Interviewer: The target is a DUF192 domain-containing protein from Phycisphaerales, possibly just one domain of it, and the binder is an 86-residue minibinder.

Target: MAARALTILLITTLFAAGCDPAPKSPEQIRQAIADADIQPVTINGKTFNLEIAATHDKRVQGLSDRESIADDGGMIFVFKAPARRAFVMRRCLVPIDILFLDPDGTIVRSHAMKVEPYDRSELALKRYNSRWPAQFAIELQGGMIEKLGIEDGQTIDLPLDKLKALAE

Starting binder: GRESFIENFLEADFDNEEEMLKALIEMFKEFLKKVKESGEENSPETKKMLKAYKEAFENILEEMLEDAEEDMRGGRRGGRREFRFR

Folding the sequences together gives this model.
Amino acid sequence: MAARALTILLITTLFAAGCDPAPKSPEQIRQAIADADIQPVTINGKTFNLEIAATHDKRVQGLSDRESIADDGGMIFVFKAPARRAFVMRRCLVPIDILFLDPDGTIVRSHAMKVEPYDRSELALKRYNSRWPAQFAIELQGGMIEKLGIEDGQTIDLPLDKLKALAE
Amino acid sequence: GRESFIENFLEADFDNEEEMLKALIEMFKEFLKKVKESGEENSPETKKMLKAYKEAFENILEEMLEDAEEDMRGGRRGGRREFRFR
Repeated sequence: MAARALTILLITTLFAAGCDPAPKSPEQIRQAIADADIQPVTINGKTFNLEIAATHDKRVQGLSDRESIADDGGMIFVFKAPARRAFVMRRCLVPIDILFLDPDGTIVRSHAMKVEPYDRSELALKRYNSRWPAQFAIELQGGMIEKLGIEDGQTIDLPLDKLKALAE
Repeated sequence: GRESFIENFLEADFDNEEEMLKALIEMFKEFLKKVKESGEENSPETKKMLKAYKEAFENILEEMLEDAEEDMRGGRRGGRREFRFR
């Protein structure tokens, strides 16, 4: 089964130079923002201009090394198929709220994620899981769930087919 | 945040935290075996990894507790949950 093969591979990798992506400088972050594809999304009357993370590298980088997240900013993660997901706060400098969305754009679970020590190993980081299959995740400035009264079970109006087609 | 490397490396959709806990136990056993075989029991790298495993085990157990409490609260709020999704 795939889980057993992955367990063997992961054990082997613990002694290899399997690396986190290098930290990004403020200049590299500004360039990434400038180059980002943007998806506008309206949630509870507020429009957010979300960076699209539809490739493996962009999903792995996420909002790591961001010194701030704009009030109307954030990121929408797009996956090729629905699955239970877990996110971690690796090299995240500010609090982040996350919404896990099923294939129809309905929020199945949400978390207010907290900053952890910058150099903490991913193995040791708290996992924020979707518990249910998710095909999208939206990350917003910390505190936005409470500020807007965002609730699990809400359906977010997304261009579902467009976004799913971008996933690699 | 970002998508967890653990899920990417495992290439598996663990059905529950119990399966992930079992996988973590096997990873830890192999780690200890390799440390013993290499003679690096006292290296700074080994100590860092032992701490990381301790925290990983604690996080999984906390996830299991949080999920169990969520289920019990849903059942105790007059026997209904406002929304269920898959």

How do they sit together?

Designer: Every structure and outcome here is computed, not measured. The binder's third helix runs along the target, with Y53 and A56 against target L123 and N59 hydrogen bonding to the backbone of target A124 and L125. Binder E55, E63, E66, D67, E70 and D71 form salt bridges with target arginines and a lysine. Binder I6 also meets L123, and loop residues D13 and D15 pair with target R84.

Interviewer: With E11I and E70Y, would you predict a stronger or weaker binder?

Designer: Neither; comparable to the parent, which stays. Position 11, in the first helix, has no steady contact either way. Y70 gives up salt bridges with target R109 and R131, but lies against both and W132, and hydrogen bonds to the V108 backbone. The pose shifts and salt bridges form elsewhere, which may offset the loss.

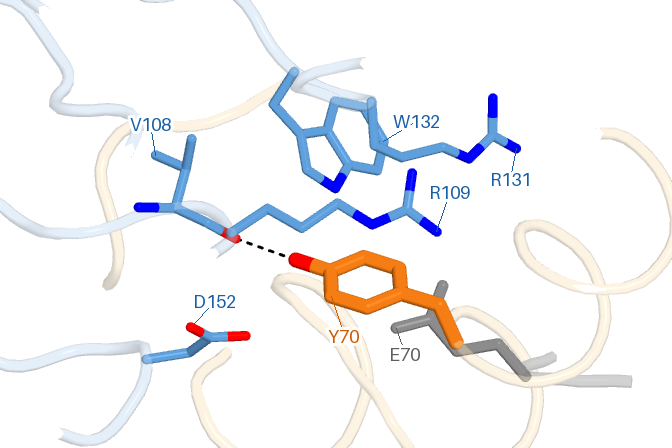
E70Y beside target V108, R109, R131 and W132, with the old side chain gray, the new one orange and target residues blue. Only one of the repeated predictions is pictured each time, with dashes for its possible hydrogen bonds; the text goes by what most predictions agree on, which may be fewer bonds.

Interviewer: Is the N8Q, V35W mutant expected to bind worse?

Designer: No, about equally, so neither is kept. These sites, in the first and second helices, make no lasting contact before or after. The pose shifts, but even the large tryptophan finds no partner on the target.

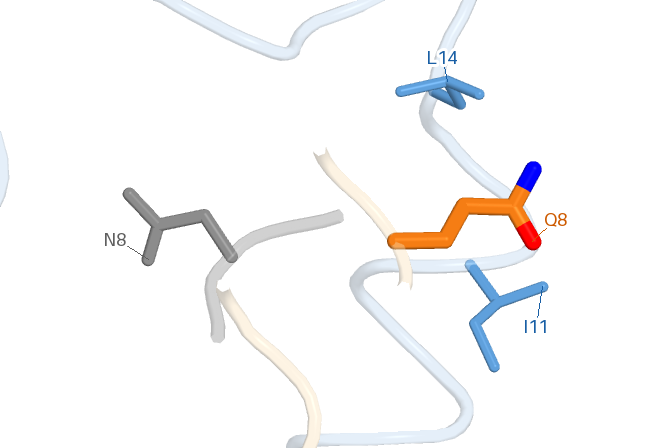
N8Q near target I11 and L14, with the old binder laid onto the new pose.

Interviewer: Do F9S, N59R and E66Y make the binder less effective in the predictions?

Designer: Yes, far less, and they are dropped. No reliable pose emerges. In the parent, F9 grazes target L10, N59 bonds to the target backbone, and E66 pairs with target K126. Arginine may fit poorly where a short amide sat, and it brings positive charge to a positive surface, but any of the three could contribute.

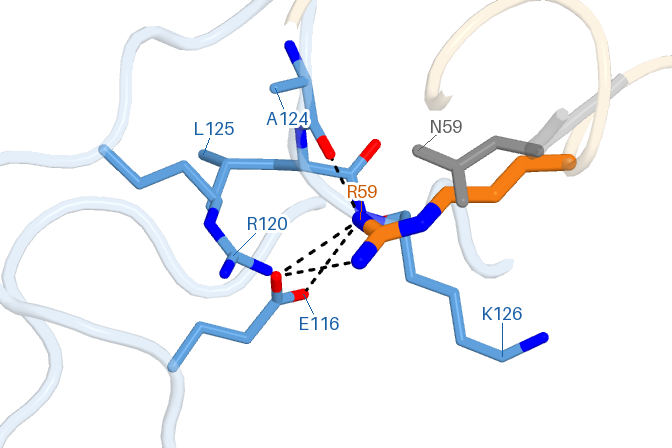
N59R with target R120, A124, L125 and K126.

Interviewer: Would E7D with A23Q give stronger or weaker predicted binding?

Designer: Neither, and the parent stands. Both sites start without steady contacts. In a shifted pose, D7 in the first helix pairs with target R127 and hydrogen bonds to the A86 backbone, while Q23 in the second brushes target R4. The contacts don't explain why this brings no gain.

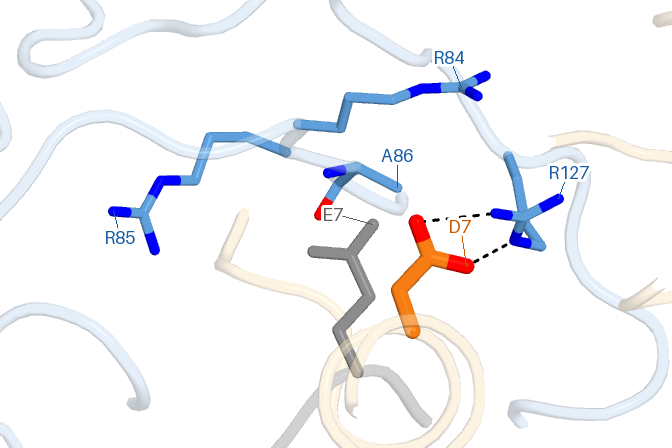
E7D with target R84, R85, A86 and R127.

Interviewer: Is the mutant with E11L, L24E and K34Y predicted to bind worse?

Designer: Yes, far worse, with no dependable pose, so it is discarded. Binder E11 and K34 have no steady target contact, and L24 only skims target L123. Since isoleucine is tolerated at 11, I suspect L24E more: a charge replacing a hydrophobic residue in the second helix could disturb the binder's own packing. That remains an inference.

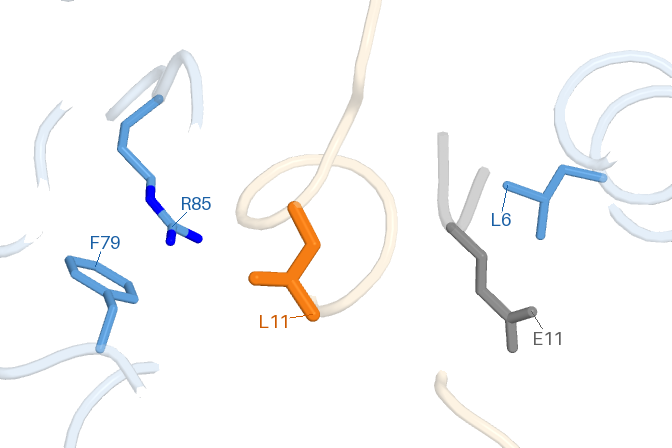
E11L near target L6, F79 and R85, with the mutant laid onto the parent's pose.

Interviewer: Do F14A and E30D leave the modeled binder less effective?

Designer: No, equally effective, and neither carries forward. Loop residue F14 loses only glancing contacts with target A3 and R84, and position 30 has no stable partner either way. As the pose shifts, binder R2 pairs with target D20 and E122, and binder F5 meets target C19.

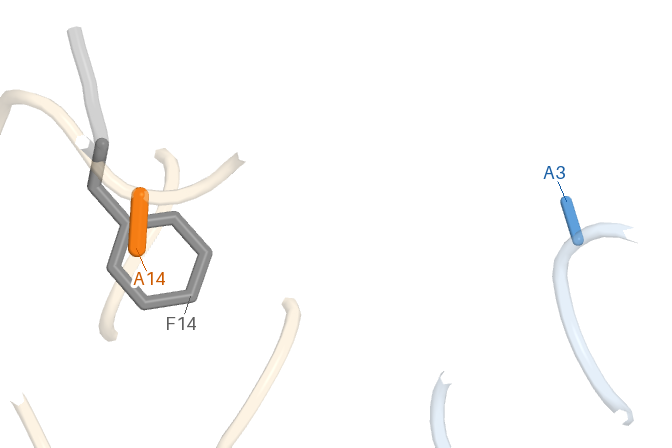
F14A beside target A3.

Interviewer: With E70D, R81K and R86D, is the prediction stronger or weaker?

Designer: Comparable, so the parent remains. The shorter D70 keeps its salt bridge with target R109 but loses R131, while binder E62 picks up target K126 in a shifted pose. Positions 81 and 86, near the binder's end, hold no contact. Together with the tyrosine mutant, this suggests some latitude at 70.

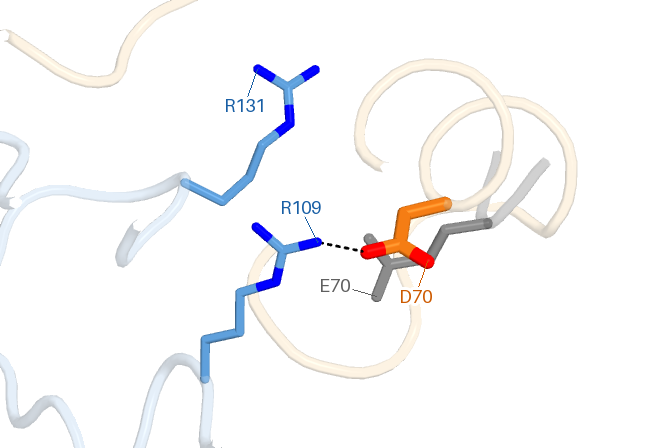
E70D with target R109 and R131.

Interviewer: Should we expect the E7P, E63K, E66M mutant to bind worse?

Designer: Yes, far worse, and it is set aside without a trustworthy pose. The parent's E63 pairs with target R127 and hydrogen bonds to N129, and E66 pairs with K126. Reversing one charge and removing the other plausibly spoils that match. E7 has no steady contact, but proline could also distort the first helix.

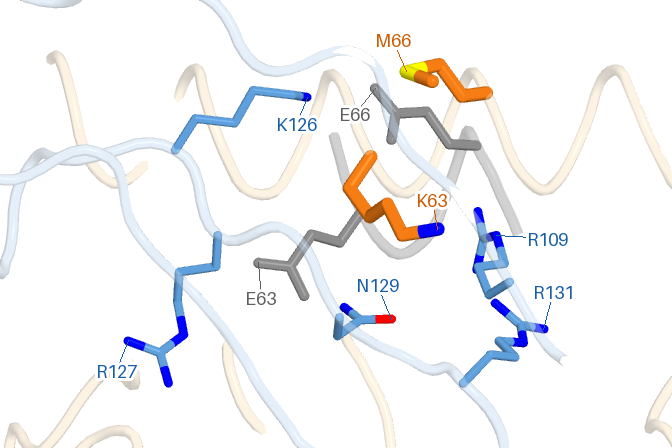
E63K and E66M with target R109, K126, R127, N129 and R131.

Interviewer: Do E3D and F85M render the binder less effective, as modeled?

Designer: No, equally effective, so the parent is unchanged. Both lie near the ends of the chain, with no steady contact to lose. After a shift in pose, D3 just reaches target A17, and M85 engages nothing consistently.

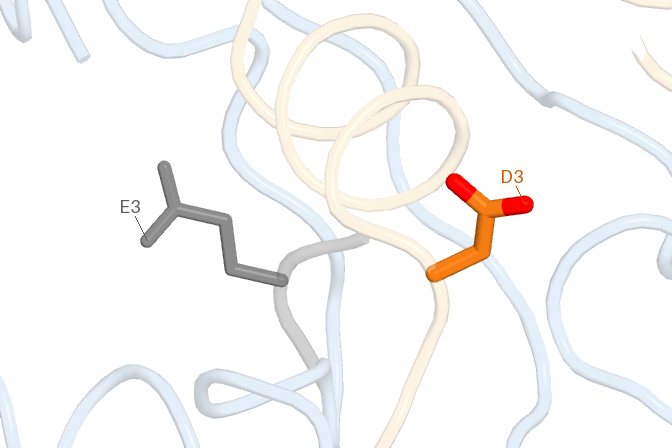
E3D, with the old binder laid onto the new pose and no target residue close enough to draw.

Interviewer: Would you predict a stronger or weaker binder from D13T and D67E?

Designer: Much stronger, and this mutant becomes the parent. In the third helix, D67 pairs with target R109 and rests against R131. The longer E67 instead forms salt bridges with target R84 and R131, keeps that packing and adds a backbone hydrogen bond with R131. T13 surrenders the loop's salt bridge with R84, but in the shifted pose binder E17 engages target R84 and N129, and E63 takes over R109. Glutamate's reach may allow this better arrangement, though the two substitutions aren't separated.

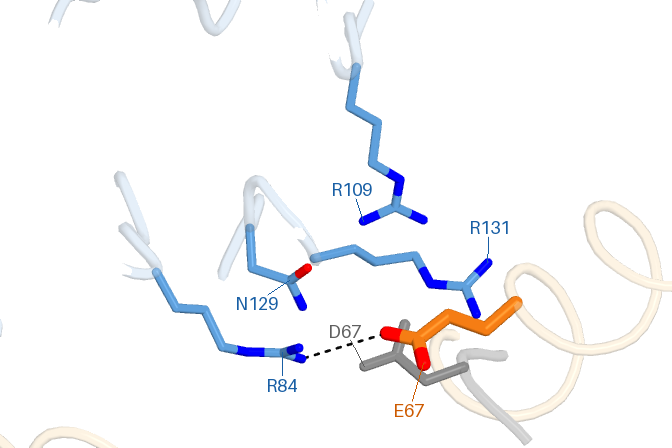
D67E with target R84, R109, N129 and R131.

Interviewer: Is the N16S, M27L, Y53F mutant expected to bind worse than that parent?

Designer: No, better, and all three carry into a new parent. F53 sits against target L123 as the tyrosine does, and shedding the hydroxyl may suit that nonpolar neighbor. Loop position 16 still grazes target R84, and 27 loses its faint touch on L123. The pose shifts, bringing binder L10 onto L123 too. Better hydrophobic packing is a reasonable reading, but no single substitution can be credited.

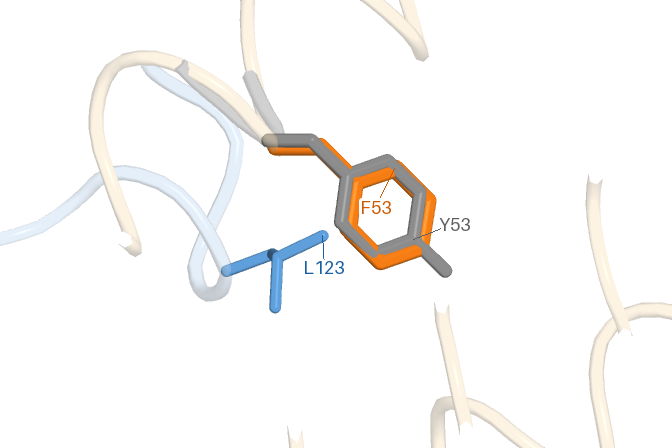
Y53F beside target L123.

Interviewer: Do M20E and L61F make the binder less effective in the predictions?

Designer: No, equally effective, and they aren't kept. In the second helix, M20 lies against target R127, and E20 keeps that contact while adding a salt bridge in a shifted pose. Position 61 has no steady target contact. The new charge pair may only repay the cost of taking glutamate partly out of water.

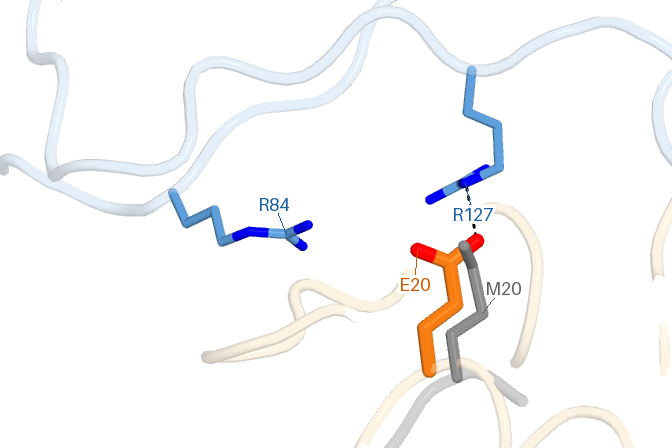
M20E with target R84 and R127.

Interviewer: With F53W, E67W and E70A, would predicted binding be stronger or weaker?

Designer: Far weaker, with no credible pose, so the parent stays. The mutant removes the acids that pair with target R84, R109 and R131, and puts a larger ring where F53 meets target L123. Lost charge pairing and crowding are both plausible causes.

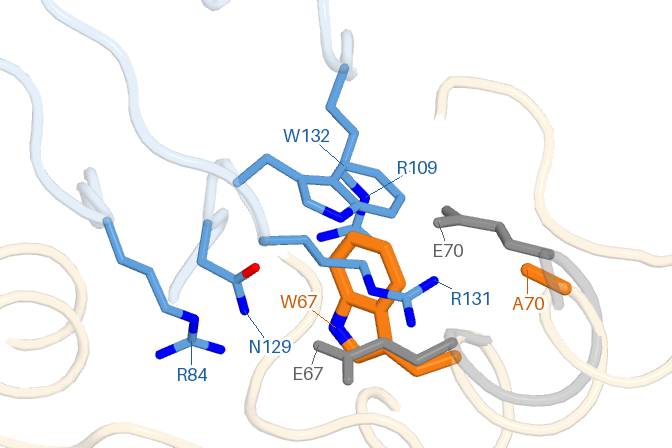
E67W and E70A near target R84, R109, N129, R131 and W132, with the mutant laid onto the parent's pose.

Interviewer: Is the F5D, D15E mutant going to bind worse, by prediction?

Designer: No, about equally, and we keep the parent. Position 5 has no steady contact with either side chain. In this parent, loop residue D15 only brushes target R84. As the pose shifts, E15 brushes R4 as well, but its extra length yields no salt bridge.

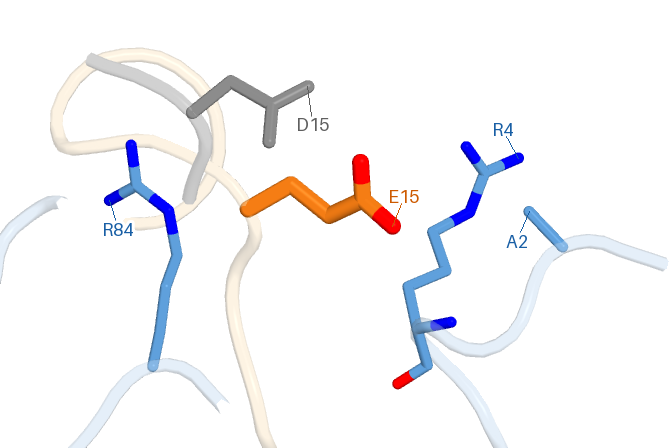
D15E with target A2, R4 and R84.

Interviewer: Do M20E, A52V and E55L leave the modeled binder less effective?

Designer: No, equally effective, so none carries forward. E20 again pairs with target R127. In the third helix, V52 turns light touches into packing against target F15, S121 and L123, while L55 stays on A124 but loses the salt bridge with R120. Binder L27 also reaches L123 in the shifted pose. The gains and the loss may cancel.

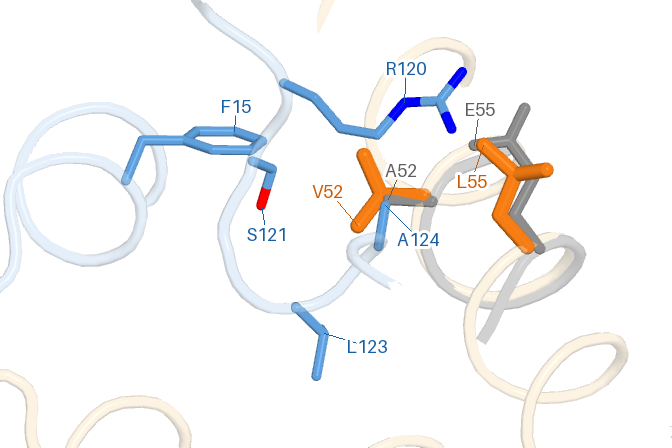
A52V and E55L with target F15, R120, S121, L123 and A124, the old binder laid onto the new pose.

Interviewer: Would you expect L10D with F14W to be stronger or weaker?

Designer: Weaker, and both are dropped. Binder L10 rests on target E122 and L123, whereas D10 holds no contact, as might be expected of an acid beside a glutamate and a leucine. The pose is now a different one. W14 lies against target R84, A86 and N129, but the backbone hydrogen bond between F14 and R84 is gone. Either substitution could be responsible.

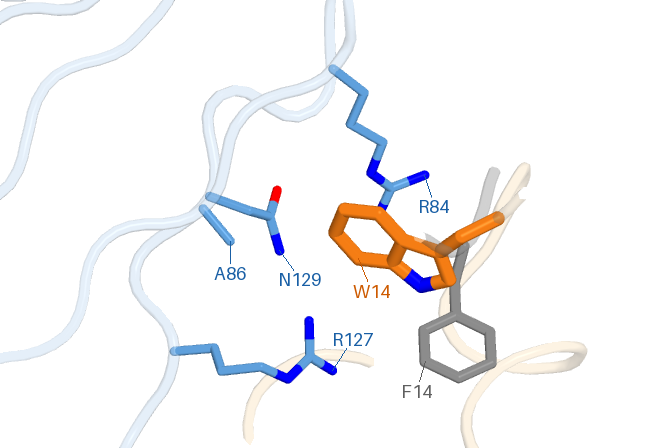
F14W with target R84, A86, R127 and N129.

Interviewer: Is the mutant with binder substitutions E67A and R84D predicted to bind worse?

Designer: Yes, worse, so the parent stays. In a shifted pose, A67 retains the packing and backbone hydrogen bond with target R131, but loses the salt bridges with target R84 and R131. The binder's own position 84 has no steady contact before or after, so the missing carboxylate at 67 is the likelier cause.

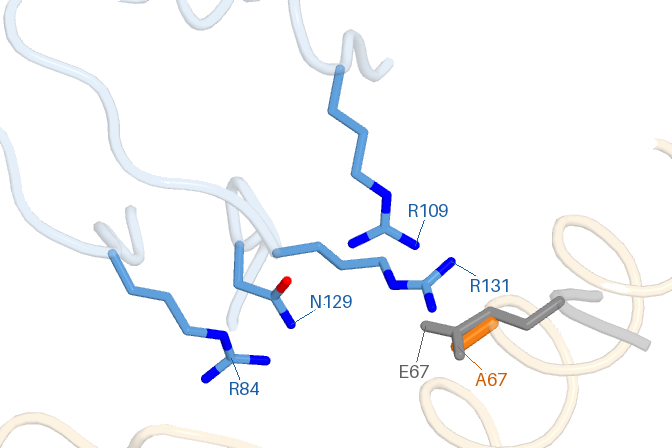
E67A with target R84, R109, N129 and R131.

Interviewer: Which design comes out best overall?

Designer: The one carrying D13T, N16S, M27L, Y53F and D67E. It is predicted to bind far better than the start, with a confidently modeled interface.

Final binder: GRESFIENFLEATFDSEEEMLKALIELFKEFLKKVKESGEENSPETKKMLKAFKEAFENILEEMLEEAEEDMRGGRRGGRREFRFR

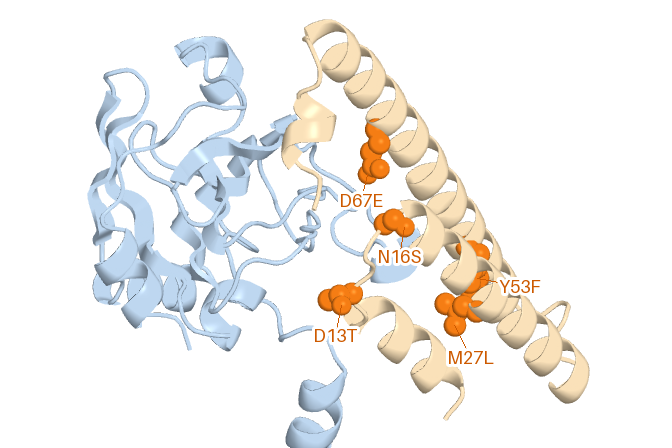
The whole final complex, with the target pale blue, the binder pale orange and side chains that differ from the start as orange spheres.

Interviewer: What does this target want from a binder?

Designer: The predictions favor nonpolar packing around target L123, supplied by binder F9, L10, F53 and A56, alongside acids facing the target's arginines. Glutamate at binder 67 reaches target R84 and R131, supported by E17 at R84, E63 at R109, D71 at R131 and E70 at both R109 and R131. Binder N59 offers a short amide to the target backbone at A124 and L125, and F14 makes a backbone hydrogen bond with target R84.

There is latitude at binder 20, 55 and 70, and extra contacts don't always improve predicted binding. The predictions discourage positive charge at binder 59 or 63, acids at 10 or 24, losing the acid at 67, bulky tryptophan at 53 and proline in the first helix, though each of those warnings comes from a mutant with several substitutions.